# Refining a Minibinder against KUF71_013650, One Design at a Time

The target is protein-lysine N-methyltransferase KUF71_013650 from Neoptera, possibly a single domain of it.

Target sequence: MADSDSEDVPALPADTLAILQQFQQEQLEKRRKLEESAQNPHSESDDIEIEEDWQLSQFWYDETTAQTLAKEALRCTENKGRIALISCPTLYRPLVKLKGPECDVKLLEFDRRFSVYGESFIFYDYNTPLELPSDLLKSFDLVIADPPFLSEECLLKVAETIEWLKKDRVILCTGAVMQKVAEDRLHLRKCKFTPHHKNNLGNEFSCYSNYDMDSFVNL

Starting design, an 89-residue minibinder: GFSEEEREIVRKVIEEVRARGGDLIEAFGINPEDLTESQRRQFRFLNLLGQFDEEQLNELERMLDPELREIMINLAKAGLDIFPKFSKR

Here is the predicted structure of the unmutated complex.
């Protein structure tokens, strides 16, 4: 008669199930809020704080980074024409606040919570990089992209979208580990400007462009 | 239960958490007051995974209904994504 039978019923760390159930409740609440937003589309511009969802690989820029990129975007497009934001929603509100009436900004984003921006929001999944309204083809004077995942696969798929959308200029923000891909495959050059996030990420991020950004941005 | 691919994702997370001493907030030098409650909960769950052996993982697989299994797998996938973002390379 051995006591080894108790070894076949392992004790799980406490709280394992409770933590998963808390995430389940959180998902239900997100679904409810999205449904409410679809039924009440008024007053979205001032009061809506959309939090980072790490399951979607969302990490928000700090305020200085967002303002710097928004100002450069308007400078290099002379506050006219069209700017596409790919997976970098924290740039939308600073851009809209600073832009003039001749500048059009579109946000291409997977997270439908950003549909509160109305006609400026375009649903975008990098896994289907060209599945976009055909009137966007080669229509953007500037494309700013921040691919959500640090992988060559994701970056190259976003690059397909960038090429399809752009008429002229590109700003790419991604992890410093992607430098060779950005330079060799996308033909971009590293900028002196370094983007920073609200959470102090340990992995360095870098900014890349196909034009001279360094003469105008020193941060 | 988990597919073999999903099971391997969880094993990779377990290995990464253990390699960092079992406390990701400490290992990444994060001030927990800079995190939301959901983000702290994510780190708590990942830290817990680091304590699992194969028998405990088998038991967890048996205990979870399909929705909770999906939630767990999505948390593990998110874990693999955040490791390179918080780790210095």
């Amino acid at each position: 008669m051995a006591d080894s039978d108790s070894e076949d019923v392992p004790a799980l760390p406490a709280d394992t199930l409770a933590i998963l159930q808390q995430f389940q409740q959180e998902q239900l609440e997100k679904r409810r809020k999205l449904e409410e937003s679809a039924q009440n589309p008024h007053s979205e511009s001032d009061d809506i704080e959309i939090e980072e969802d790490w399951q979607l690989s969302q990490f928000w820029y700090d305020e200085t980074t967002a303002q710097t990129l928004a100002k450069e975007a308007l400078r290099c497009t002379e506050n006219k024409g069209r700017i596409a934001l790919i997976s970098c929603p924290t740039l939308y509100r600073p851009l809209v606040k600073l832009k003039g009436p001749e500048c059009d900004v579109k946000l291409l984003e997977f997270d439908r919570r950003f549909s509160v921006y109305g006609e400026s929001f375009i649903f975008y999944d990098y896994n289907t990089p060209l599945e976009l309204p055909s009137d966007l083809l080669k229509s953007f004077d500037l494309v700013i992209a921040d691919p959500p995942f640090l992988s060559e696969e994701c970056l190259l798929k976003v690059a397909e979208t960038i090429e399809w959308l752009k008429k002229d200029r590109v700003i790419l923000c991604t992890g410093a580990v992607m430098q060779k891909v950005a330079e060799d495959r996308l033909h971009l050059r590293k900028c002196k400007f370094t983007p920073h996030h609200k959470n102090n990420l340990g992995n360095e991020f870098s900014c890349y462009s196909n034009y001279d950004m360094d003469s105008f941005v020193n941060l | 239960g988990f597919s073999e691919e999903e099971r391997e994702i969880v094993r990779k997370v377990i290995e990464e958490v253990r390699a960092r001493g079992g406390d990701l907030i400490e290992a990444f030098g994060i001030n927990p007051e800079d995190l939301t409650e959901s983000q702290r909960r994510q780190f708590r769950f990942l830290n817990l995974l680091g304590q699992f052996d194969e028998e405990q993982l088998n038991e967890l697989e048996r205990m979870l209904d399909p929705e909770l299994r999906e939630i767990m797998i999505n948390l593990a996938k998110a874990g693999l994504d955040i490791f390179p973002k918080f780790s210095k390379r």

Every structure and every binding effect described here is a computational prediction, not a measurement.

## 1. Q42->L + F45->Y + L60->D + L64->M

The first design makes four mutations in the parent, which here is the starting design: Q42->L, F45->Y, L60->D and L64->M. Computed binding goes down by a large margin, and the parent stays as it was.

In the parent, Q42 and F45 sit on the binder's helix 3, against the target's F23 and its I19 and L20 respectively. L60, on helix 4, rests on the target's L12 and T16, and L64, in the loop that follows, covers the target's L20. With the four mutations in place, the model no longer settles on a reliable placement, so there are no new contacts to read. L60->D probably hurts, since it puts a negative charge where a greasy side chain met a leucine, but the four were never separated.

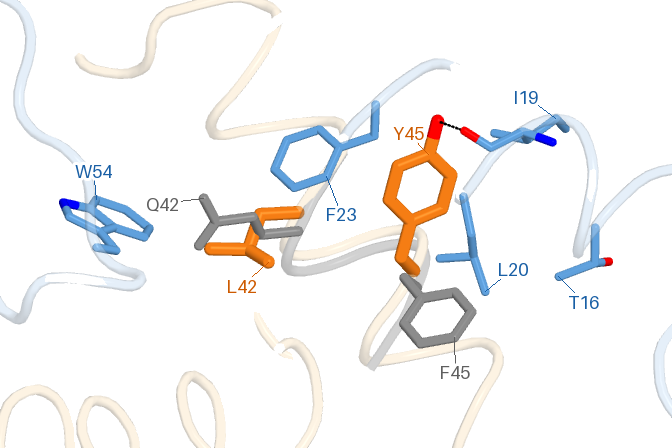
The mutations Q42->L and F45->Y, with the old side chains in gray, the new ones in orange and the target's T16, I19, L20, F23 and W54 in blue. Dashes in these pictures mark polar contacts in a single prediction; some don't hold up in repeat predictions, and the text doesn't count them.

## 2. K85->Y

This design changes one residue of the starting design, K85->Y, near the end of the binder's helix 5. Computed binding is essentially unchanged, and the starting design remains the parent.

K85 is a busy residue. It hydrogen-bonds to the target's S57 and to the backbone of P148, lies against F59 and L150, and pairs backbone to backbone with G202 and N203. Y85 gives up those hydrogen bonds, keeps F59, and adds contacts with the target's H197 and F205. Nearby, the binder's I82 and F86 both lose their hold on F59. A plausible reading is that new aromatic contact roughly pays for the lost polar contact.

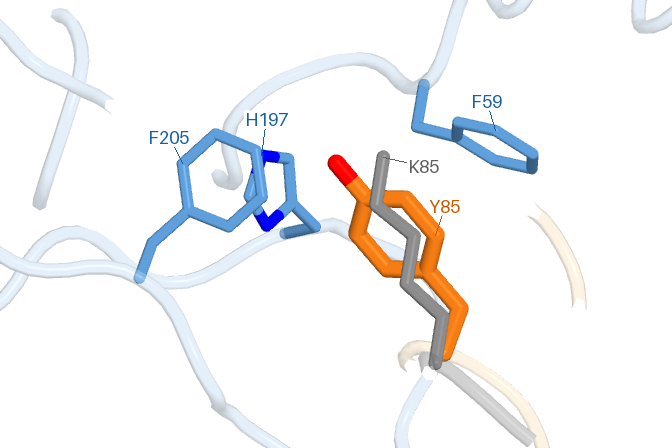
The mutation K85->Y beside the target's F59, H197 and F205, with the old binder laid onto the new pose.

## 3. Q56->T + N74->E + D81->N + K85->Y

K85->Y returns here with three companions: Q56->T on helix 4, and N74->E and D81->N on helix 5. Computed binding goes up plainly, and this design becomes the new parent.

This time Y85 keeps the whole set of hydrogen bonds that K85 had, to S57, to the backbone of P148 and to G202 and N203, while also touching the target's F59, L150, L201 and F205. N81 trades D81's hydrogen bond to S57 for simple contact, and stays against F149. T56 lets go of the target's P10 and the backbone of A11 but keeps L12. E74 is as marginal as N74 was, only grazing Q55. Elsewhere, the binder's L48 gains L12 and D15. K85->Y did nothing measurable alone in the computation, so the gain may depend on the combination, and no single mutation can claim it.

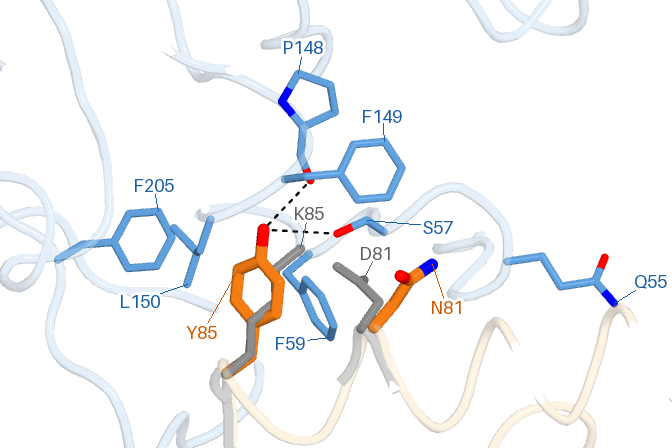
The mutations D81->N and K85->Y, with the target's Q55, S57, F59, P148, F149, L150 and F205.

## 4. Q39->D

The next mutation is Q39->D, on the binder's helix 3. The design ranks higher in the predictions, a plain improvement, and it replaces the parent.

Q39 hydrogen-bonds to the target's E52 and lies against W54. D39 stays on W54 and hydrogen-bonds to that residue's backbone instead. It also comes close to the target's D53, which carries the same negative charge and should count against it. Around it, the binder's S38 picks up a hydrogen bond to Q55, and Q42 moves its contact from W54 to Q55. The new polar contacts may outweigh the repulsion, though the contacts alone don't settle the matter.

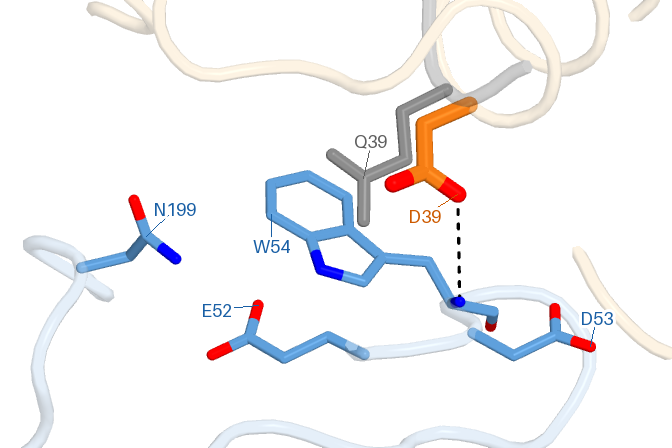
The mutation Q39->D beside the target's E52, D53, W54 and N199.

## 5. R41->S

Now R41->S, also on helix 3. Computed binding goes down, and the parent is kept.

R41 forms a salt bridge with the target's E26, hydrogen-bonds to Q22, and lies along I19, Q22 and F23. S41 retains only the contact with F23. Serine is short and uncharged, so the likely cost is the lost ion pair with E26, together with the reach that let arginine touch several residues at once.

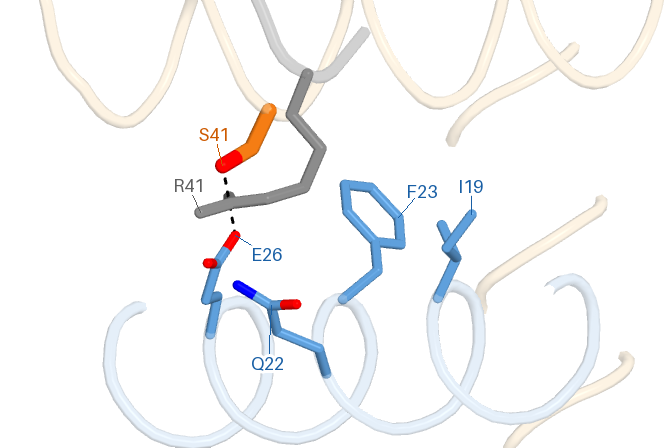
The mutation R41->S beside the target's I19, Q22, F23 and E26.

## 6. P84->I

P84->I falls near the end of helix 5, next to Y85. The design ranks lower than the parent in the computation and is not carried forward.

P84 touches the target's L150, and its backbone hydrogen-bonds to N203. I84 still touches both residues, but the backbone hydrogen bond is gone. The neighbors suffer too: the binder's I82 leaves S57 and F59, and Y85 loses its hydrogen bond to the backbone of P148. The bulkier side chain probably disturbs this closely fitted end of the binder.

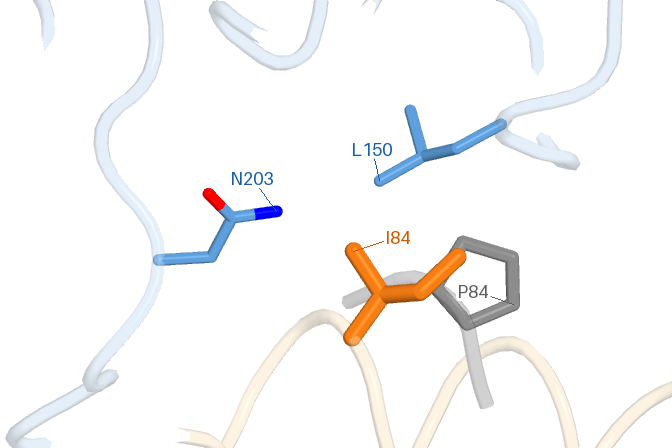
The mutation P84->I beside the target's L150 and N203.

## 7. I30->L + R44->T + L60->F + L64->R

Four mutations come together here: I30->L in a loop, R44->T on helix 3, L60->F on helix 4 and L64->R in the loop after it. Computed binding drops heavily, and the parent stands.

F60 actually gains ground, adding the target's L12 and L20 to the P13 and T16 that L60 already met. T44 rests on I19, where R44 had only marginal contact with I19 and Q22. I30 had a slight contact with W54, and L30 has none. The clearest loss is at L64, which sat against the target's L17 and L20; R64 holds on to nothing. A charged side chain facing two leucines is a likely culprit, but the mutations were not tested apart.

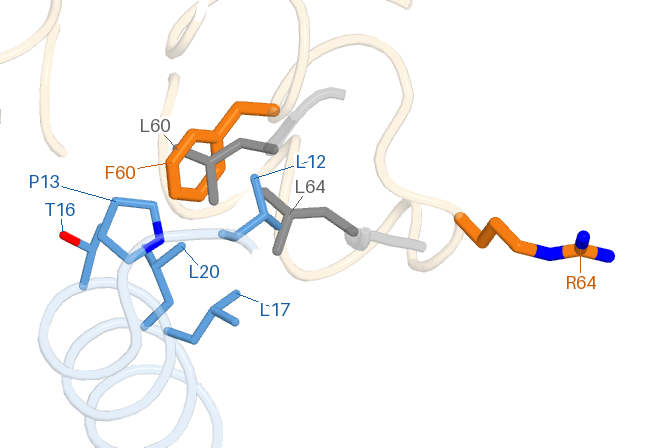
The mutations L60->F and L64->R, with the target's L12, P13, T16, L17 and L20.

## 8. E59->M

E59->M swaps a charged residue on helix 4 for a greasy one. The design is predicted to bind about as well as the parent, which is retained.

E59 touches the target's P13, and M59 touches both P10 and P13. The binder's M63 and L64 each gain L12, but L48 lets go of L12 and I19, and Q51 also loses L12. Contacts gained on one side are offset on the other, which may be why the ranking hardly moves.

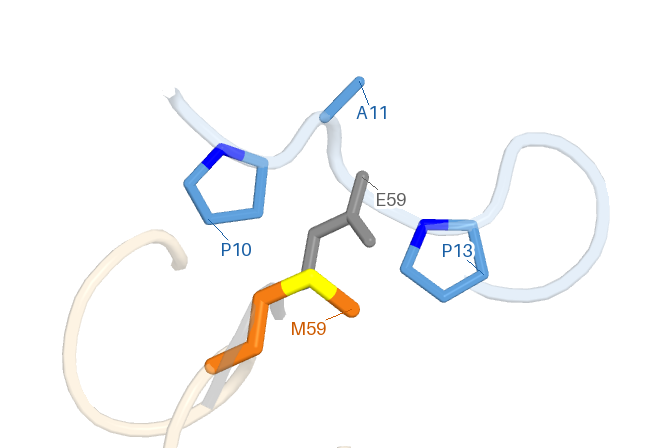
The mutation E59->M beside the target's P10, A11 and P13.

## 9. I30->L + R41->D + F43->Y + T56->I

This design combines I30->L, R41->D, F43->Y and T56->I. Computed binding goes down by a large margin, and the parent is unchanged.

In the parent, R41 pairs with the target's E26, F43 lies against W54, and T56 touches L12, while I30 only grazes W54. None of the replacements can be read at the interface, because the model finds no placement it trusts. R41->D probably contributes, as it turns an attraction to E26 into a repulsion. The other three changes leave that unproven.

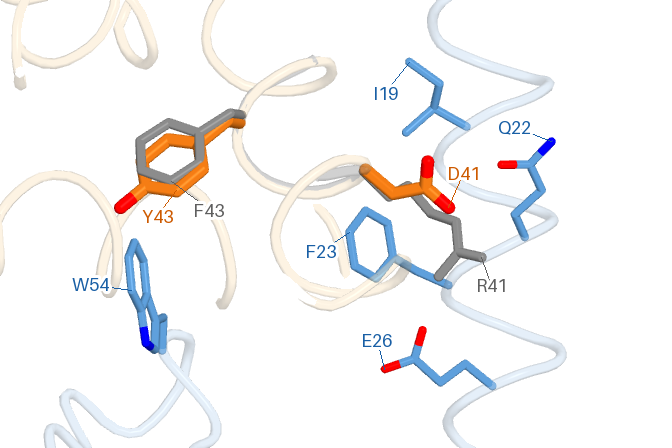
The mutations R41->D and F43->Y, laid onto the earlier design's pose, with the target's I19, Q22, F23, E26 and W54.

## 10. S38->K + F45->V + L64->Y + L68->R

The mutations are S38->K and F45->V on helix 3, L64->Y in the loop, and L68->R on helix 5. The design ranks far lower in the predictions, and the parent remains.

S38 hydrogen-bonds to the target's E26 and Q55. F45 covers I19 and L20, L64 covers L17 and L20, and L68 meets L20, Q21 and Q24. Once again the predicted placement is too uncertain to give new contacts. Three of the four mutations alter greasy residues around the target's L20, and the charge brought by L68->R seems the hardest to accommodate there, although the blame cannot be divided.

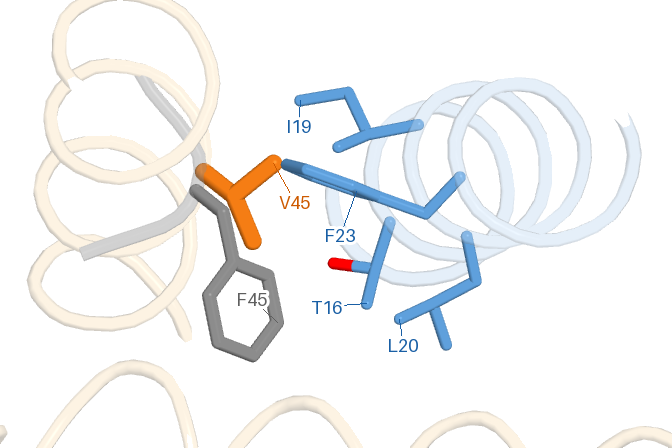
The mutation F45->V, laid onto the earlier design's pose, with the target's T16, I19, L20 and F23.

## 11. F86->R

A single mutation, F86->R, sits at the end of helix 5. Computed binding falls a long way, and the parent is kept.

F86 nestles among the target's W54, F59 and L201. R86 loses all three and only brushes G202, and the whole pose shifts. The binder's L35 leaves W54, and S38 loses its hydrogen bond to Q55, while Q42 returns to W54 and F43 reaches L201. Because this mutation stands alone, the drop belongs to it; most likely a charged, flexible side chain cannot replace an aromatic ring among greasy neighbors.

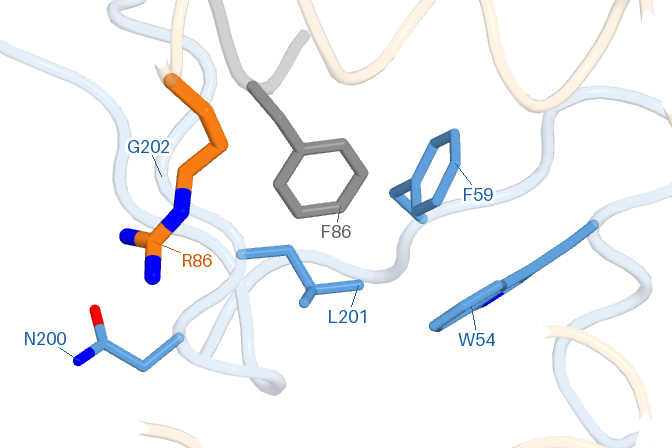
The mutation F86->R beside the target's W54, F59, N200, L201 and G202.

## 12. P84->W

P84 is changed again, this time P84->W. The design ranks lower than the parent by computation, and the parent holds.

W84 gains a good deal: it keeps L150 and the backbone hydrogen bond to N203, and adds contact with the target's G175, V177, N203 and F205. N81 also gains a hydrogen bond to S57. Yet the binder's I82 loses S57 and F59, as it did with P84->I, and Y85 leaves S57. Extra bulk at position 84 may again be paid for by its neighbors, though the contacts don't fully explain the drop.

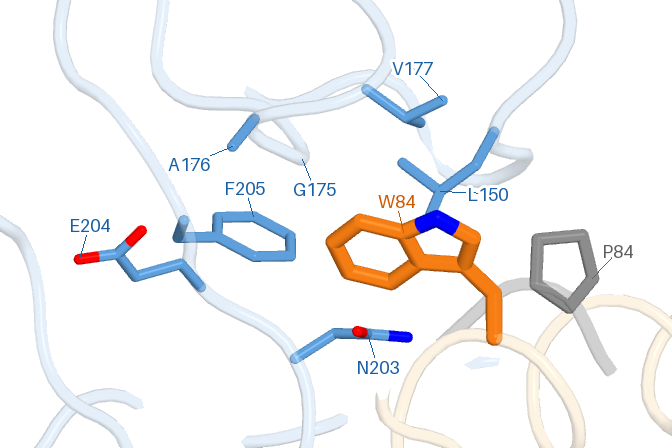
The mutation P84->W beside the target's L150, G175, A176, V177, N203, E204 and F205.

## 13. Q42->F

Q42->F is a single mutation on helix 3. Computed binding goes up by a large margin, and this design becomes the parent.

Q42 touches only the target's Q55. F42 keeps that contact and adds W54. No other contact changes, so the gain probably comes from setting an aromatic ring against the target's tryptophan in place of a polar side chain.

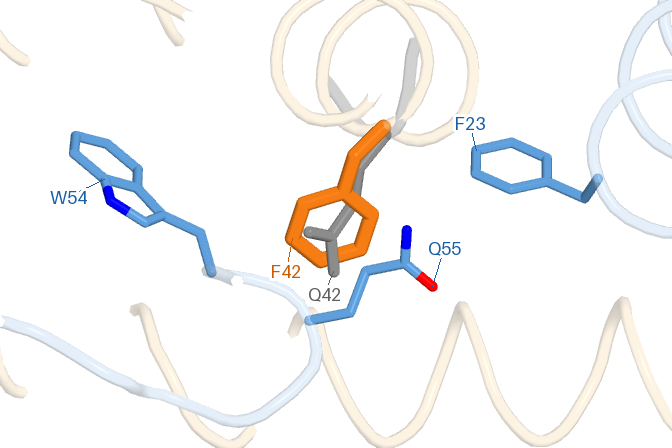
The mutation Q42->F beside the target's F23, W54 and Q55.

## 14. I30->K + L35->F + D39->K + I82->V

Four mutations are made together: I30->K and L35->F in loops, D39->K on helix 3, and I82->V on helix 5. Predicted binding goes down sharply, and the parent stays.

I30 gives up the target's W54 for a hydrogen bond from K30 to the backbone of N200. F35 remains on W54. K39 hydrogen-bonds to the backbone of E52 and touches both E52 and W54, so its positive charge has acidic company and doesn't obviously explain the loss. V82, smaller than I82, loses S57 and F59 and just reaches W54, which may be part of the cost. The contributions remain tangled.

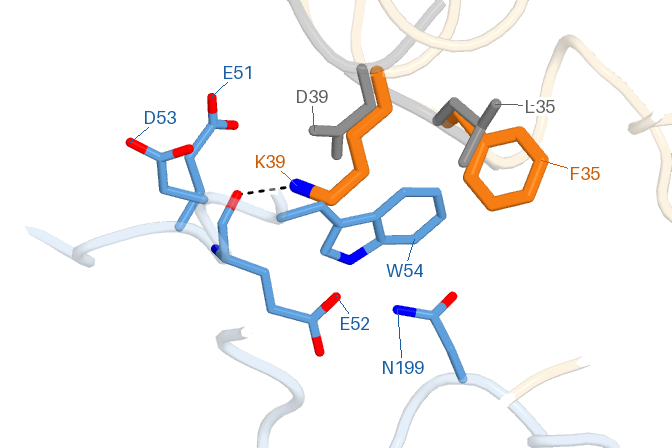
The mutations L35->F and D39->K, with the target's E51, E52, D53, W54 and N199.

## 15. R44->Y

The last mutation is R44->Y, on helix 3. Computed binding holds level, and the parent is not replaced.

R44 has only slight contact with the target's I19 and Q22. Y44 settles more firmly on I19, while the binder's L48 loses D15. R44 contributes little to begin with, so there is probably little to lose or gain by replacing it.

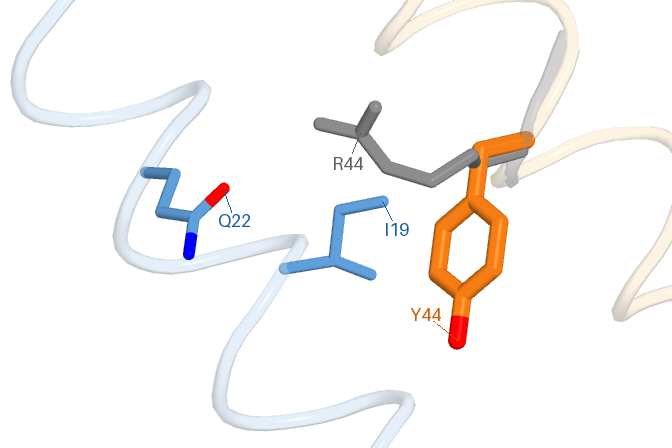
The mutation R44->Y beside the target's I19 and Q22.

## The final design

The overall best is the design made by Q42->F. It carries Q39->D, Q42->F, Q56->T, N74->E, D81->N and K85->Y, ranks far higher than the starting design in the computation, and has a confidently predicted interface.

Final design: GFSEEEREIVRKVIEEVRARGGDLIEAFGINPEDLTESDRRFFRFLNLLGQFDEETLNELERMLDPELREIMIELAKAGLNIFPYFSKR

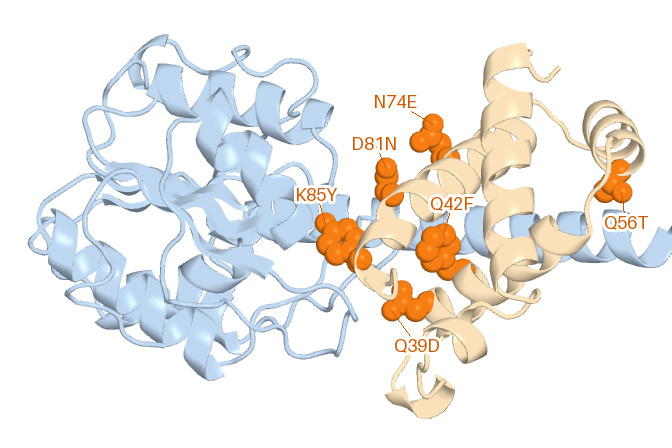
The whole final complex, with the target in pale blue, the binder in pale orange and the side chains that differ from the start as orange spheres.

## What this target wants from a binder

The predictions favor a greasy surface against the target's helical stretch from L12 to L20. The binder's F45, L48, L60, L64 and L68 supply it. Designs that put a charge at 60, 64 or 68 all fell far, though always with other mutations alongside.

Next to that surface, the target's E26 favors a positive charge. R41 provides it, and losing it to serine alone lowered computed binding.

The target's W54 favors aromatic company. F42 brought the largest single gain, and F86, which also meets F59 and L201, could not be replaced by arginine. At position 39, aspartate is predicted to beat glutamine despite the nearby D53; lysine was tried only within a failing group.

At the far end of helix 5, P84 is best left alone, since both isoleucine and tryptophan ranked lower. Y85 fits well beside the target's F59, L150 and F205, but its benefit appeared only in company.

Positions 44 and 59 look tolerant: R44->Y and E59->M changed almost nothing. The predictions therefore favor spending mutations on aromatic contact with W54, while avoiding charges on the greasy surface, loss of the positive charge at 41, and added bulk at 84.